# Shaping a nanobody against a transcobalamin-like domain

The target is a transcobalamin-like C-terminal domain-containing protein from Bacilli.

Target sequence: MKKWLFLMSASATLVACGTEATETAESINQANDLIEVTINVAVDGETIEDGSITSNVEEDAVLFDVMEASFDVEDEDGFITAINGYEQDEDANKYWLFDLNGEMAPVGAQDLELSDGDVVDFNLEELE

Starting nanobody, numbered sequentially rather than by an antibody scheme: QVQLQESGGGLVQAGGSLRLSCAASGITQGYAMAAWYRQTPGKQRERIAIILGERQKFYVDSVKGRFTISRDDAKNTMYLQMNSLIPEDTAVYYCNLSEYKSKKAESFWGRGTQVTVSS

In silico complex, binder last:
Amino acid sequence: MKKWLFLMSASATLVACGTEATETAESINQANDLIEVTINVAVDGETIEDGSITSNVEEDAVLFDVMEASFDVEDEDGFITAINGYEQDEDANKYWLFDLNGEMAPVGAQDLELSDGDVVDFNLEELE
Amino acid sequence: QVQLQESGGGLVQAGGSLRLSCAASGITQGYAMAAWYRQTPGKQRERIAIILGERQKFYVDSVKGRFTISRDDAKNTMYLQMNSLIPEDTAVYYCNLSEYKSKKAESFWGRGTQVTVSS
């Protein structure tokens, strides 16, 4: 009741205040159990156009699904091979890899369930 | 606690082969991502091979075609098959893996094993 009442009333109020959106995002037991995640996409260490986003997604959302919803993604069996037209290049030994919260990704994108405050950094870079 | 033990290093002549093993103990959920690194004196540690899941394998150019990363999940052991060794492959080799548990990643390192390739 308190959390859901604030979410519904705060949603109407929160369109006017970004700080309040953060305070009400703690709700976790209904359709408005959203978490905030940050995704950065770079090529050779340079963030691409429209490559830095903050998104509100369902609790336990899968990274791969968030990527498909947020970017133009191509994959092979859930392993991302292109983002927004930037394709990996096996001849140049360049691949799409990502970090989770500053650490090398522990699982592939289709197996990663996101948590509130997660920061995901995709980088297309030559492995050298 | 998770502990990694590398083995299989040693002295080998150029053109020879070695197989490195990285045995993990204390792993409760297995691992999806693992890597081999190497470090030569006076240089920073470099990642040379990555395995993601069962089939996604990536190598730096200096070892591509000569080294093969693999894993045996039943034993929680990762391998690096090193063929056509050259003196420039002389380094301390480290394994690194991540355990993904309760939506958190934790990274672990072995203590390293010396590989020396003589002319």

Every structure and binding outcome here is computed rather than measured.

## CDR3 and the target loop around Glu113

Is binder Lys103 to Tyr expected to enhance or reduce affinity? It is expected to reduce it sharply. The lysine forms a salt bridge with target Asp60 and rests against Glu113, whereas the variant cannot be placed reliably on the target. A neutral ring probably cannot replace a positive charge beside these acidic residues. The starting design remains the parent sequence, on which the next step builds.

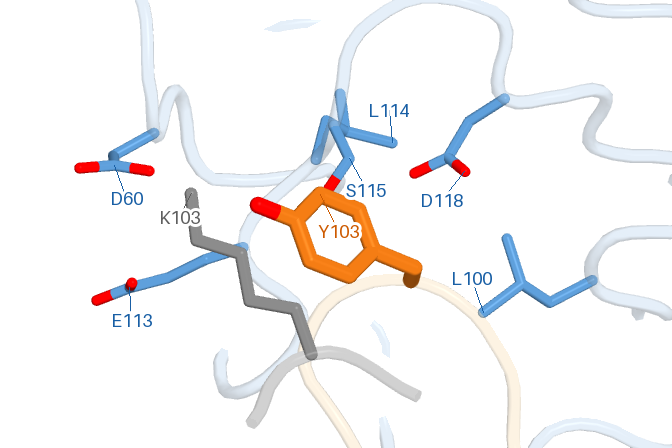
Lys103 to Tyr, overlaid on the earlier design's pose, with the old side chain gray, the new one orange and target residues including Asp60 and Glu113 blue. Dashes in these pictures mark polar contacts in a single prediction; the text counts only contacts that most of the models share.

Binder Tyr100 to Leu: keep or toss? Toss; predicted binding is far worse. The tyrosine lies against target Pro106, Val107 and Leu112 and hydrogen-bonds to the backbone of Glu113. With leucine, no dependable binding arrangement emerges, plausibly because both the broad ring and its hydroxyl are gone.

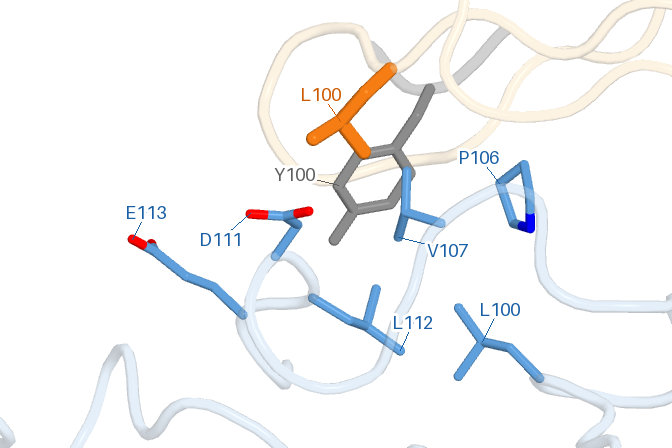
Tyr100 to Leu beside target Pro106, Val107, Leu112 and Glu113.

## The target patches around Leu97 and Pro106

Are binder Phe58 to Leu and Ala105 to Phe favorable together? Yes, they are predicted to be, and both enter the parent sequence. In CDR2, Leu58 keeps contact with target Tyr95 and Leu97 but gives up Leu127. In CDR3, where alanine met only target Pro106, Phe105 also reaches the target's Leu100 and Ala105. Binder Leu52 loses target Gly108. The wider nonpolar coverage from CDR3 may outweigh these losses, but neither substitution can be credited alone.

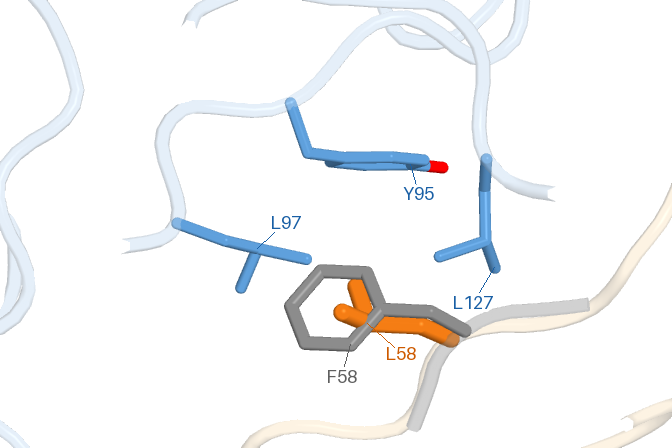
Phe58 to Leu against target Tyr95, Leu97 and Leu127.

What is the expected outcome of binder Leu58 to Phe with Ser98 to Leu? Binding is probably much diminished, so the pair is dropped. In the parent sequence, Leu58 meets target Tyr95 and Leu97, and Ser98 meets target Pro106. The variant has no trustworthy placement to compare. Both side chains grow, so crowding is possible, though no contacts show it.

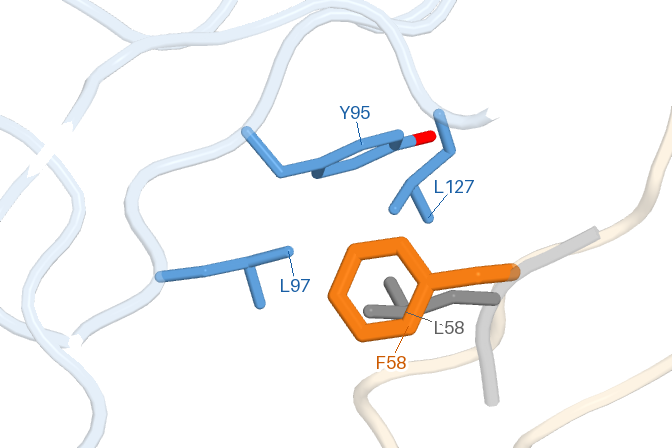
Leu58 to Phe near target Tyr95, Leu97 and Leu127.

How do binder Met33 to Thr, Ser98 to Leu and Phe105 to Thr look for binding? Promising: modelled binding improves, and all three are carried forward. In CDR1, Thr33 keeps methionine's contacts with target Met104 and Pro106, adds target Ala105, and hydrogen-bonds to the backbone of Ala105 and Pro106. Binder Leu98 reaches target Met104 as well as Pro106, while binder Thr105 retreats to Pro106 alone.

Elsewhere, binder Leu58 picks up target Leu127, and binder Lys103 loses a hydrogen bond to target Ser115. Smaller residues at 33 and 105 may leave room for Leu98, which would explain why it fares differently here than in the previous step.

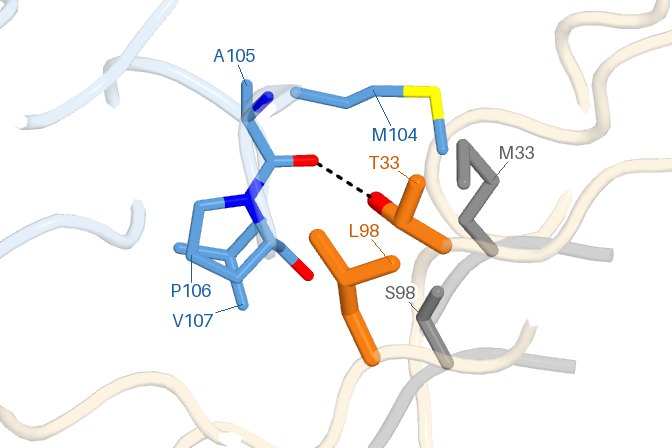
Met33 to Thr and Ser98 to Leu around target Met104, Ala105 and Pro106.

How would binding shift if the binder took on Thr33 to Tyr and Ile50 to Leu? It is predicted to weaken, and neither is kept. Tyr33 still covers target Met104, Ala105 and Pro106 but lacks threonine's hydrogen bonds to their backbone. Binder position 50 trades glancing contact with target Leu97 and Met104 for Leu127, which binder Leu58 loses, and binder Leu52 gains target Phe79. The missing hydrogen bonds are a plausible cause, although either substitution could be responsible.

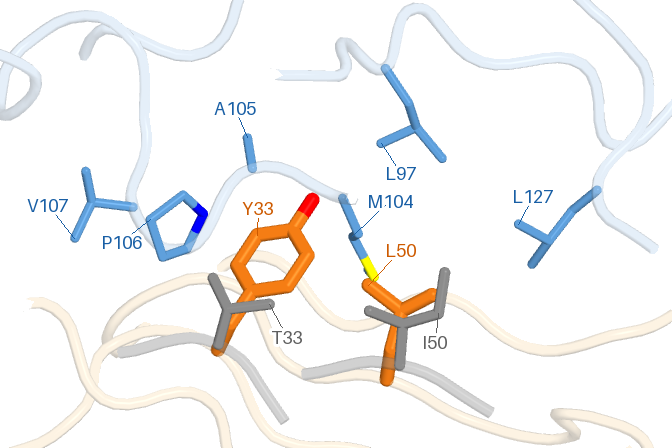
Thr33 to Tyr and Ile50 to Leu with target Leu97, Ala105, Pro106 and Leu127.

Is binder Ile50 to Tyr expected to raise or lower affinity? It is expected to raise it, and Tyr50 joins the parent sequence. Isoleucine only grazes target Leu97 and Met104, whereas tyrosine sits against Leu97, so the longer side chain probably fills a gap. The binder's framework also adjusts. Its Asp61 exchanges packing against target Asn93 for Glu126 and gains a backbone-to-backbone hydrogen bond with target Leu127, while its Lys64 settles against Asn93.

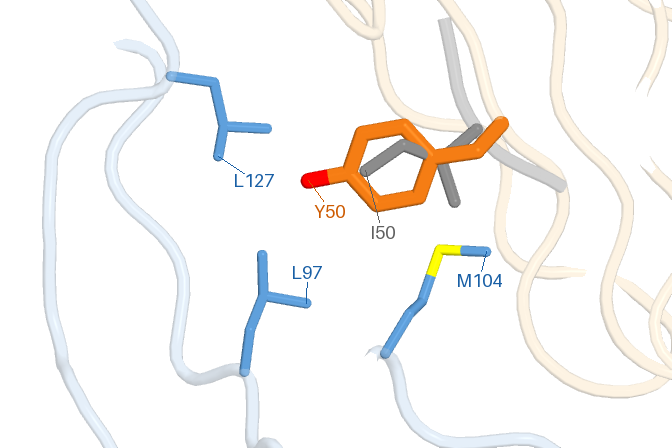
Ile50 to Tyr beside target Leu97, Met104 and Leu127.

Binder Thr33 to Gln, Tyr50 to Ile and Leu58 to Val: keep or toss? Toss; computed binding worsens greatly. Gln33 hydrogen-bonds to the backbone of target Ala105 but no longer to that of Pro106. Ile50 makes no lasting contact, and Val58 holds only target Tyr95 and Leu127, so both let go of target Leu97. Binder Arg55 gains a salt bridge with target Asp77, while binder Asp61 leaves target Glu126. Uncovering Leu97 probably contributes, but the three effects cannot be separated.

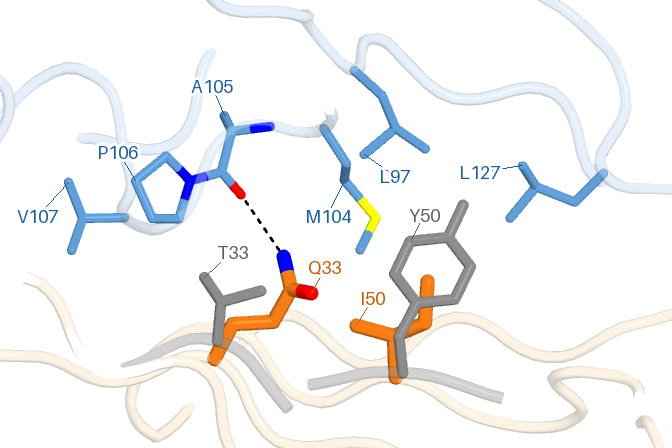
Thr33 to Gln and Tyr50 to Ile near target Leu97, Met104, Ala105 and Pro106.

Could you say whether binder Leu98 to Asn is favorable? It is predicted to be unfavorable, so leucine stays. Leucine presses against target Met104 and Pro106, while asparagine merely brushes Met104. The two side chains are similar in size, which suggests that this spot needs a nonpolar surface that an amide cannot supply.

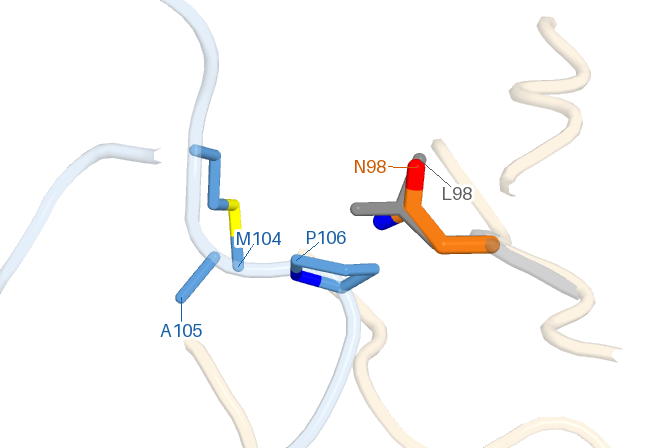
Leu98 to Asn beside target Met104, Ala105 and Pro106.

What is the expected outcome of binder Leu58 to Phe on its own? Binding is probably about unchanged, and the parent sequence keeps leucine. Either residue contacts target Tyr95, Leu97 and Leu127. Binder Tyr50 gains target Met104 and binder Leu52 gains target Gly108, with no clear benefit. Since Phe58 and Leu98 coexist here, their earlier poor showing probably depended on their surroundings, which then included binder Met33, Ile50 and Phe105.

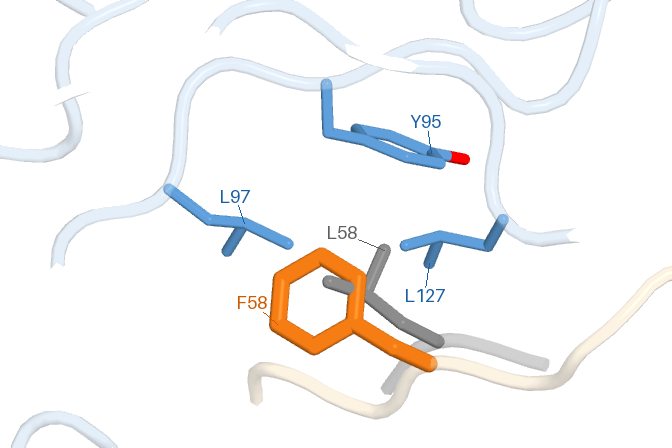
Leu58 to Phe among target Tyr95, Leu97 and Leu127.

How does binder Thr33 to Val look for binding? Poor; predicted binding deteriorates, and threonine is retained. Valine has nearly the same shape and still touches target Met104 and Pro106, but the hydrogen bonds to the backbone of target Ala105 and Pro106 disappear. Because the substitution simply swaps a hydroxyl for a methyl group, it is good evidence that those bonds matter.

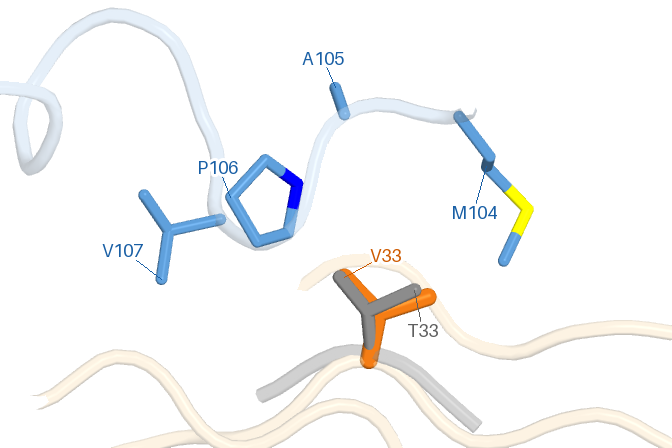
Thr33 to Val against target Met104, Ala105, Pro106 and Val107.

## Target Phe79 and the loop through Val107

How would binding shift with binder Gln56 to Ile? It is predicted to stay about level, so the parent sequence is unchanged. Both side chains lean on target Phe79. A more hydrophobic partner might seem suited to that ring, but glutamine apparently serves just as well.

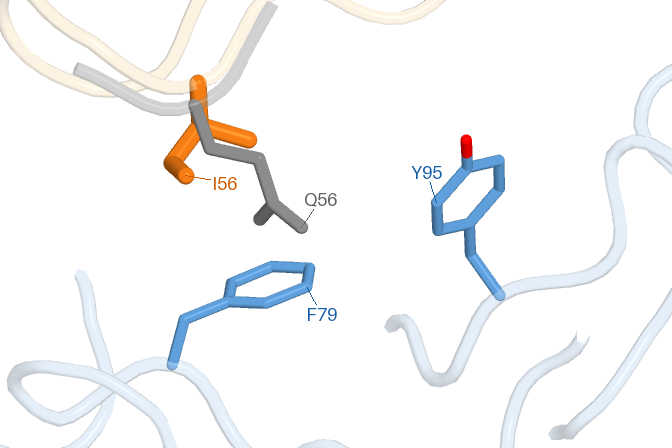
Gln56 to Ile near target Phe79 and Tyr95.

Are binder Tyr59 to Trp, Leu98 to Ile and Tyr100 to Asn expected to enhance or reduce affinity? They are expected to reduce it greatly, and none is adopted. Trp59 preserves the hydrogen bond from its backbone to target Asn93, and Ile98 still meets target Met104 and Pro106. Asn100, however, only skims target Val107, giving up Pro106, Leu112 and the bond to the Glu113 backbone.

Binder Asp61 and Lys64 also stop packing against target Glu126 and Asn93, respectively. Losing Tyr100 is the likeliest cause, given the earlier result with leucine there, but the other substitutions may contribute.

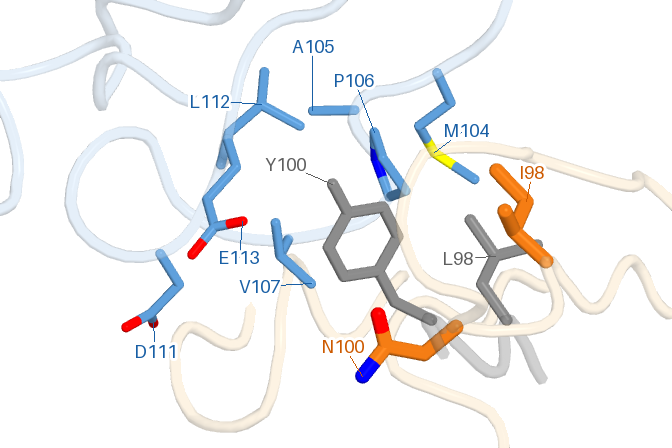
Tyr100 to Asn and Leu98 to Ile with target Met104, Pro106, Val107, Leu112 and Glu113.

Binder Glu54 to Asn: keep or toss? Either would do, as modelled binding is about the same; the parent sequence keeps glutamate. Neither residue touches the target consistently, which probably explains why removing a negative charge matters so little, even against an acidic target. Binder Leu52 gains contact with target Met104 without evident effect.

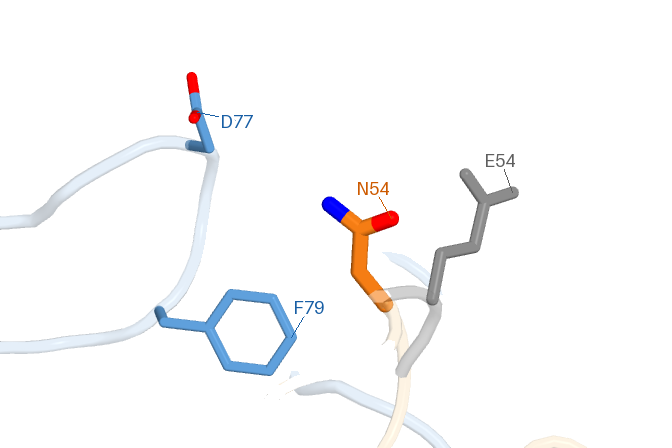
Glu54 to Asn shown with target Asp77 and Phe79.

Would binder Thr33 to Val, Gln56 to Tyr and Leu98 to Ser be a favorable set? No, the prediction is unfavorable, and the set is discarded. Val33 keeps only its packing against target Pro106, losing Met104 and the hydrogen bonds. Ser98 scarcely reaches Pro106 and also leaves Met104, while Tyr56 maintains the contact with target Phe79. Binder Tyr50 loses target Leu97, and a new salt bridge from binder Arg55 to target Asp77 does not rescue the design. The result agrees with the single substitutions at 33 and 98.

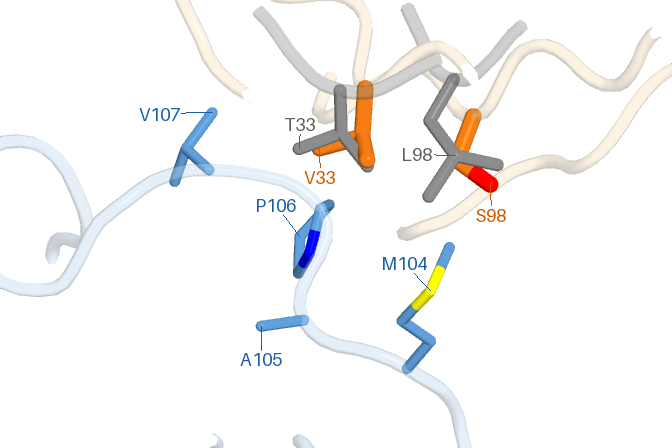
Thr33 to Val and Leu98 to Ser around target Met104, Ala105 and Pro106.

## The target surface from Tyr95 to Met104

What is the expected outcome of binder Leu58 to Met? Binding is probably much weaker, so leucine remains. Methionine touches the same target residues, Tyr95, Leu97 and Leu127, while binder Tyr50 gains Leu127 and binder Asp61 loses target Glu126. These contacts do not explain so large a drop. Methionine's flexible chain may be costlier to hold in place than leucine or phenylalanine.

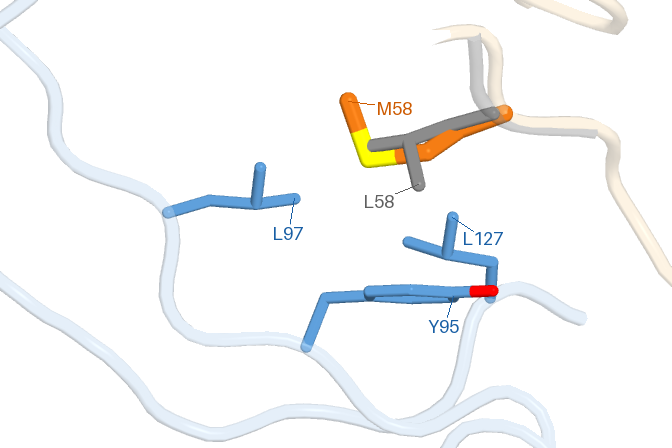
Leu58 to Met against target Tyr95, Leu97 and Leu127.

How does binder Leu58 to Met look when paired with Thr105 to Tyr? Very poor; predicted binding falls far below that of the parent sequence, which stands. Met58 holds target Leu97 and Leu127 but loses Tyr95. Tyr105 adds target Glu103 to the Pro106 contact that threonine made. Binder Leu52 gains target Gly108, and binder Asp61 again leaves target Glu126. Methionine alone could account for the drop, and the larger residue at 105 does not offset it.

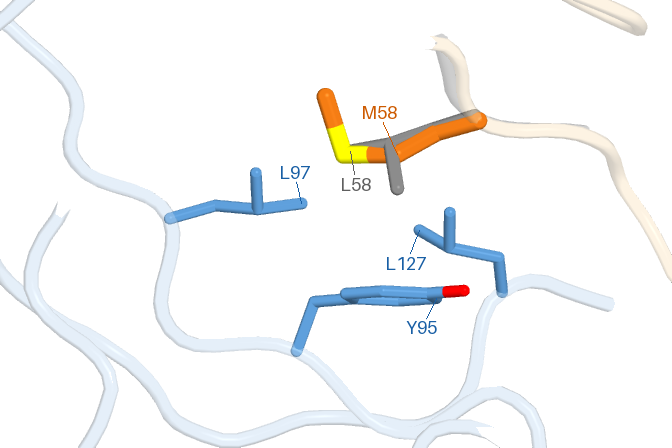
Leu58 to Met shown with target Tyr95, Leu97 and Leu127.

How would binding shift if the binder took on Asn96 to Phe? It is expected to stay much the same, and the substitution is not kept. Both residues make only fleeting contact with target Met104, although binder Tyr50 gains target Met104 and Leu127. Binder Asp61 loses target Glu126 here too, so that loss alone is unlikely to explain the large drops in earlier steps.

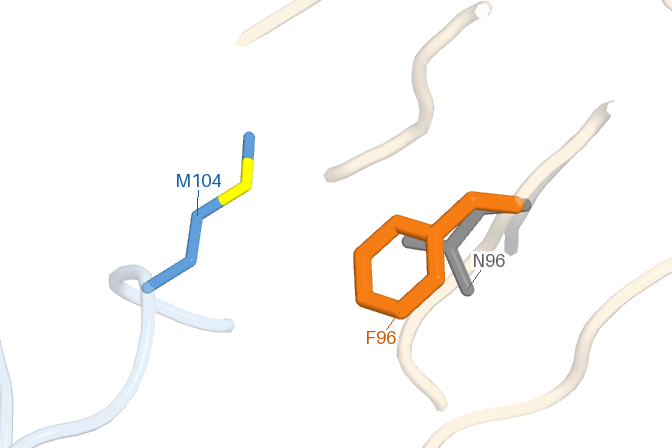
Asn96 to Phe beside target Met104.

## The whole interface

The best design carries Met33 to Thr, Ile50 to Tyr, Phe58 to Leu, Ser98 to Leu and Ala105 to Thr. It is predicted to bind far better than the starting nanobody, and its interface is modelled with confidence.

Final sequence: QVQLQESGGGLVQAGGSLRLSCAASGITQGYATAAWYRQTPGKQRERIAYILGERQKLYVDSVKGRFTISRDDAKNTMYLQMNSLIPEDTAVYYCNLLEYKSKKTESFWGRGTQVTVSS

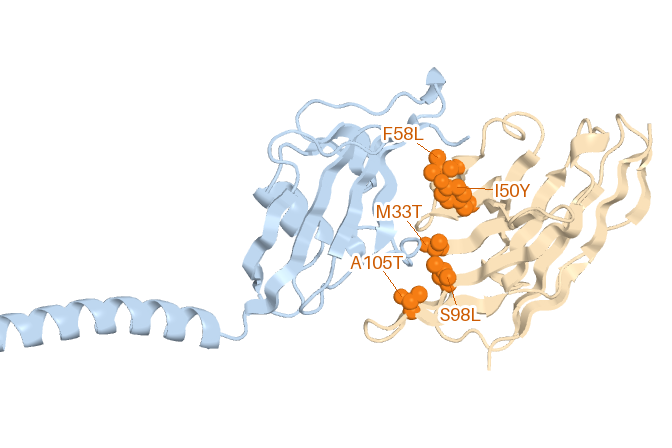
The final complex, with the target pale blue, the binder pale orange and side chains that differ from the start as orange spheres.

The predictions favor a binder that surrounds the target loop at Pro106 with both nonpolar contact and hydrogen bonds. That means threonine at binder position 33 to bond to the loop's backbone, and leucine at 98 against target Met104 and Pro106. Binder Tyr100 supplies a ring for that loop and a bond to the target's Glu113 backbone, while binder Lys103 offers a positive charge to target Asp60. A small threonine suffices at binder position 105.

On the patch formed by target Tyr95, Leu97 and Leu127, the predictions favor tyrosine at binder position 50 and leucine at 58, where phenylalanine does about as well in the final setting. Binder Val60, Asp61 and Lys64 extend the interface toward target Asn93 and the C-terminus, though no step varies them. Binder positions 54, 56 and 96 tolerate the single substitutions tried without benefiting.

The predictions argue against removing the hydroxyl at 33, putting a small polar residue at 98, replacing Tyr100 with a smaller side chain, neutralizing Lys103, or using methionine at 58. They also suggest choosing positions 33, 98 and 105 together, since all meet target Pro106 and bulky residues at all three may crowd one another.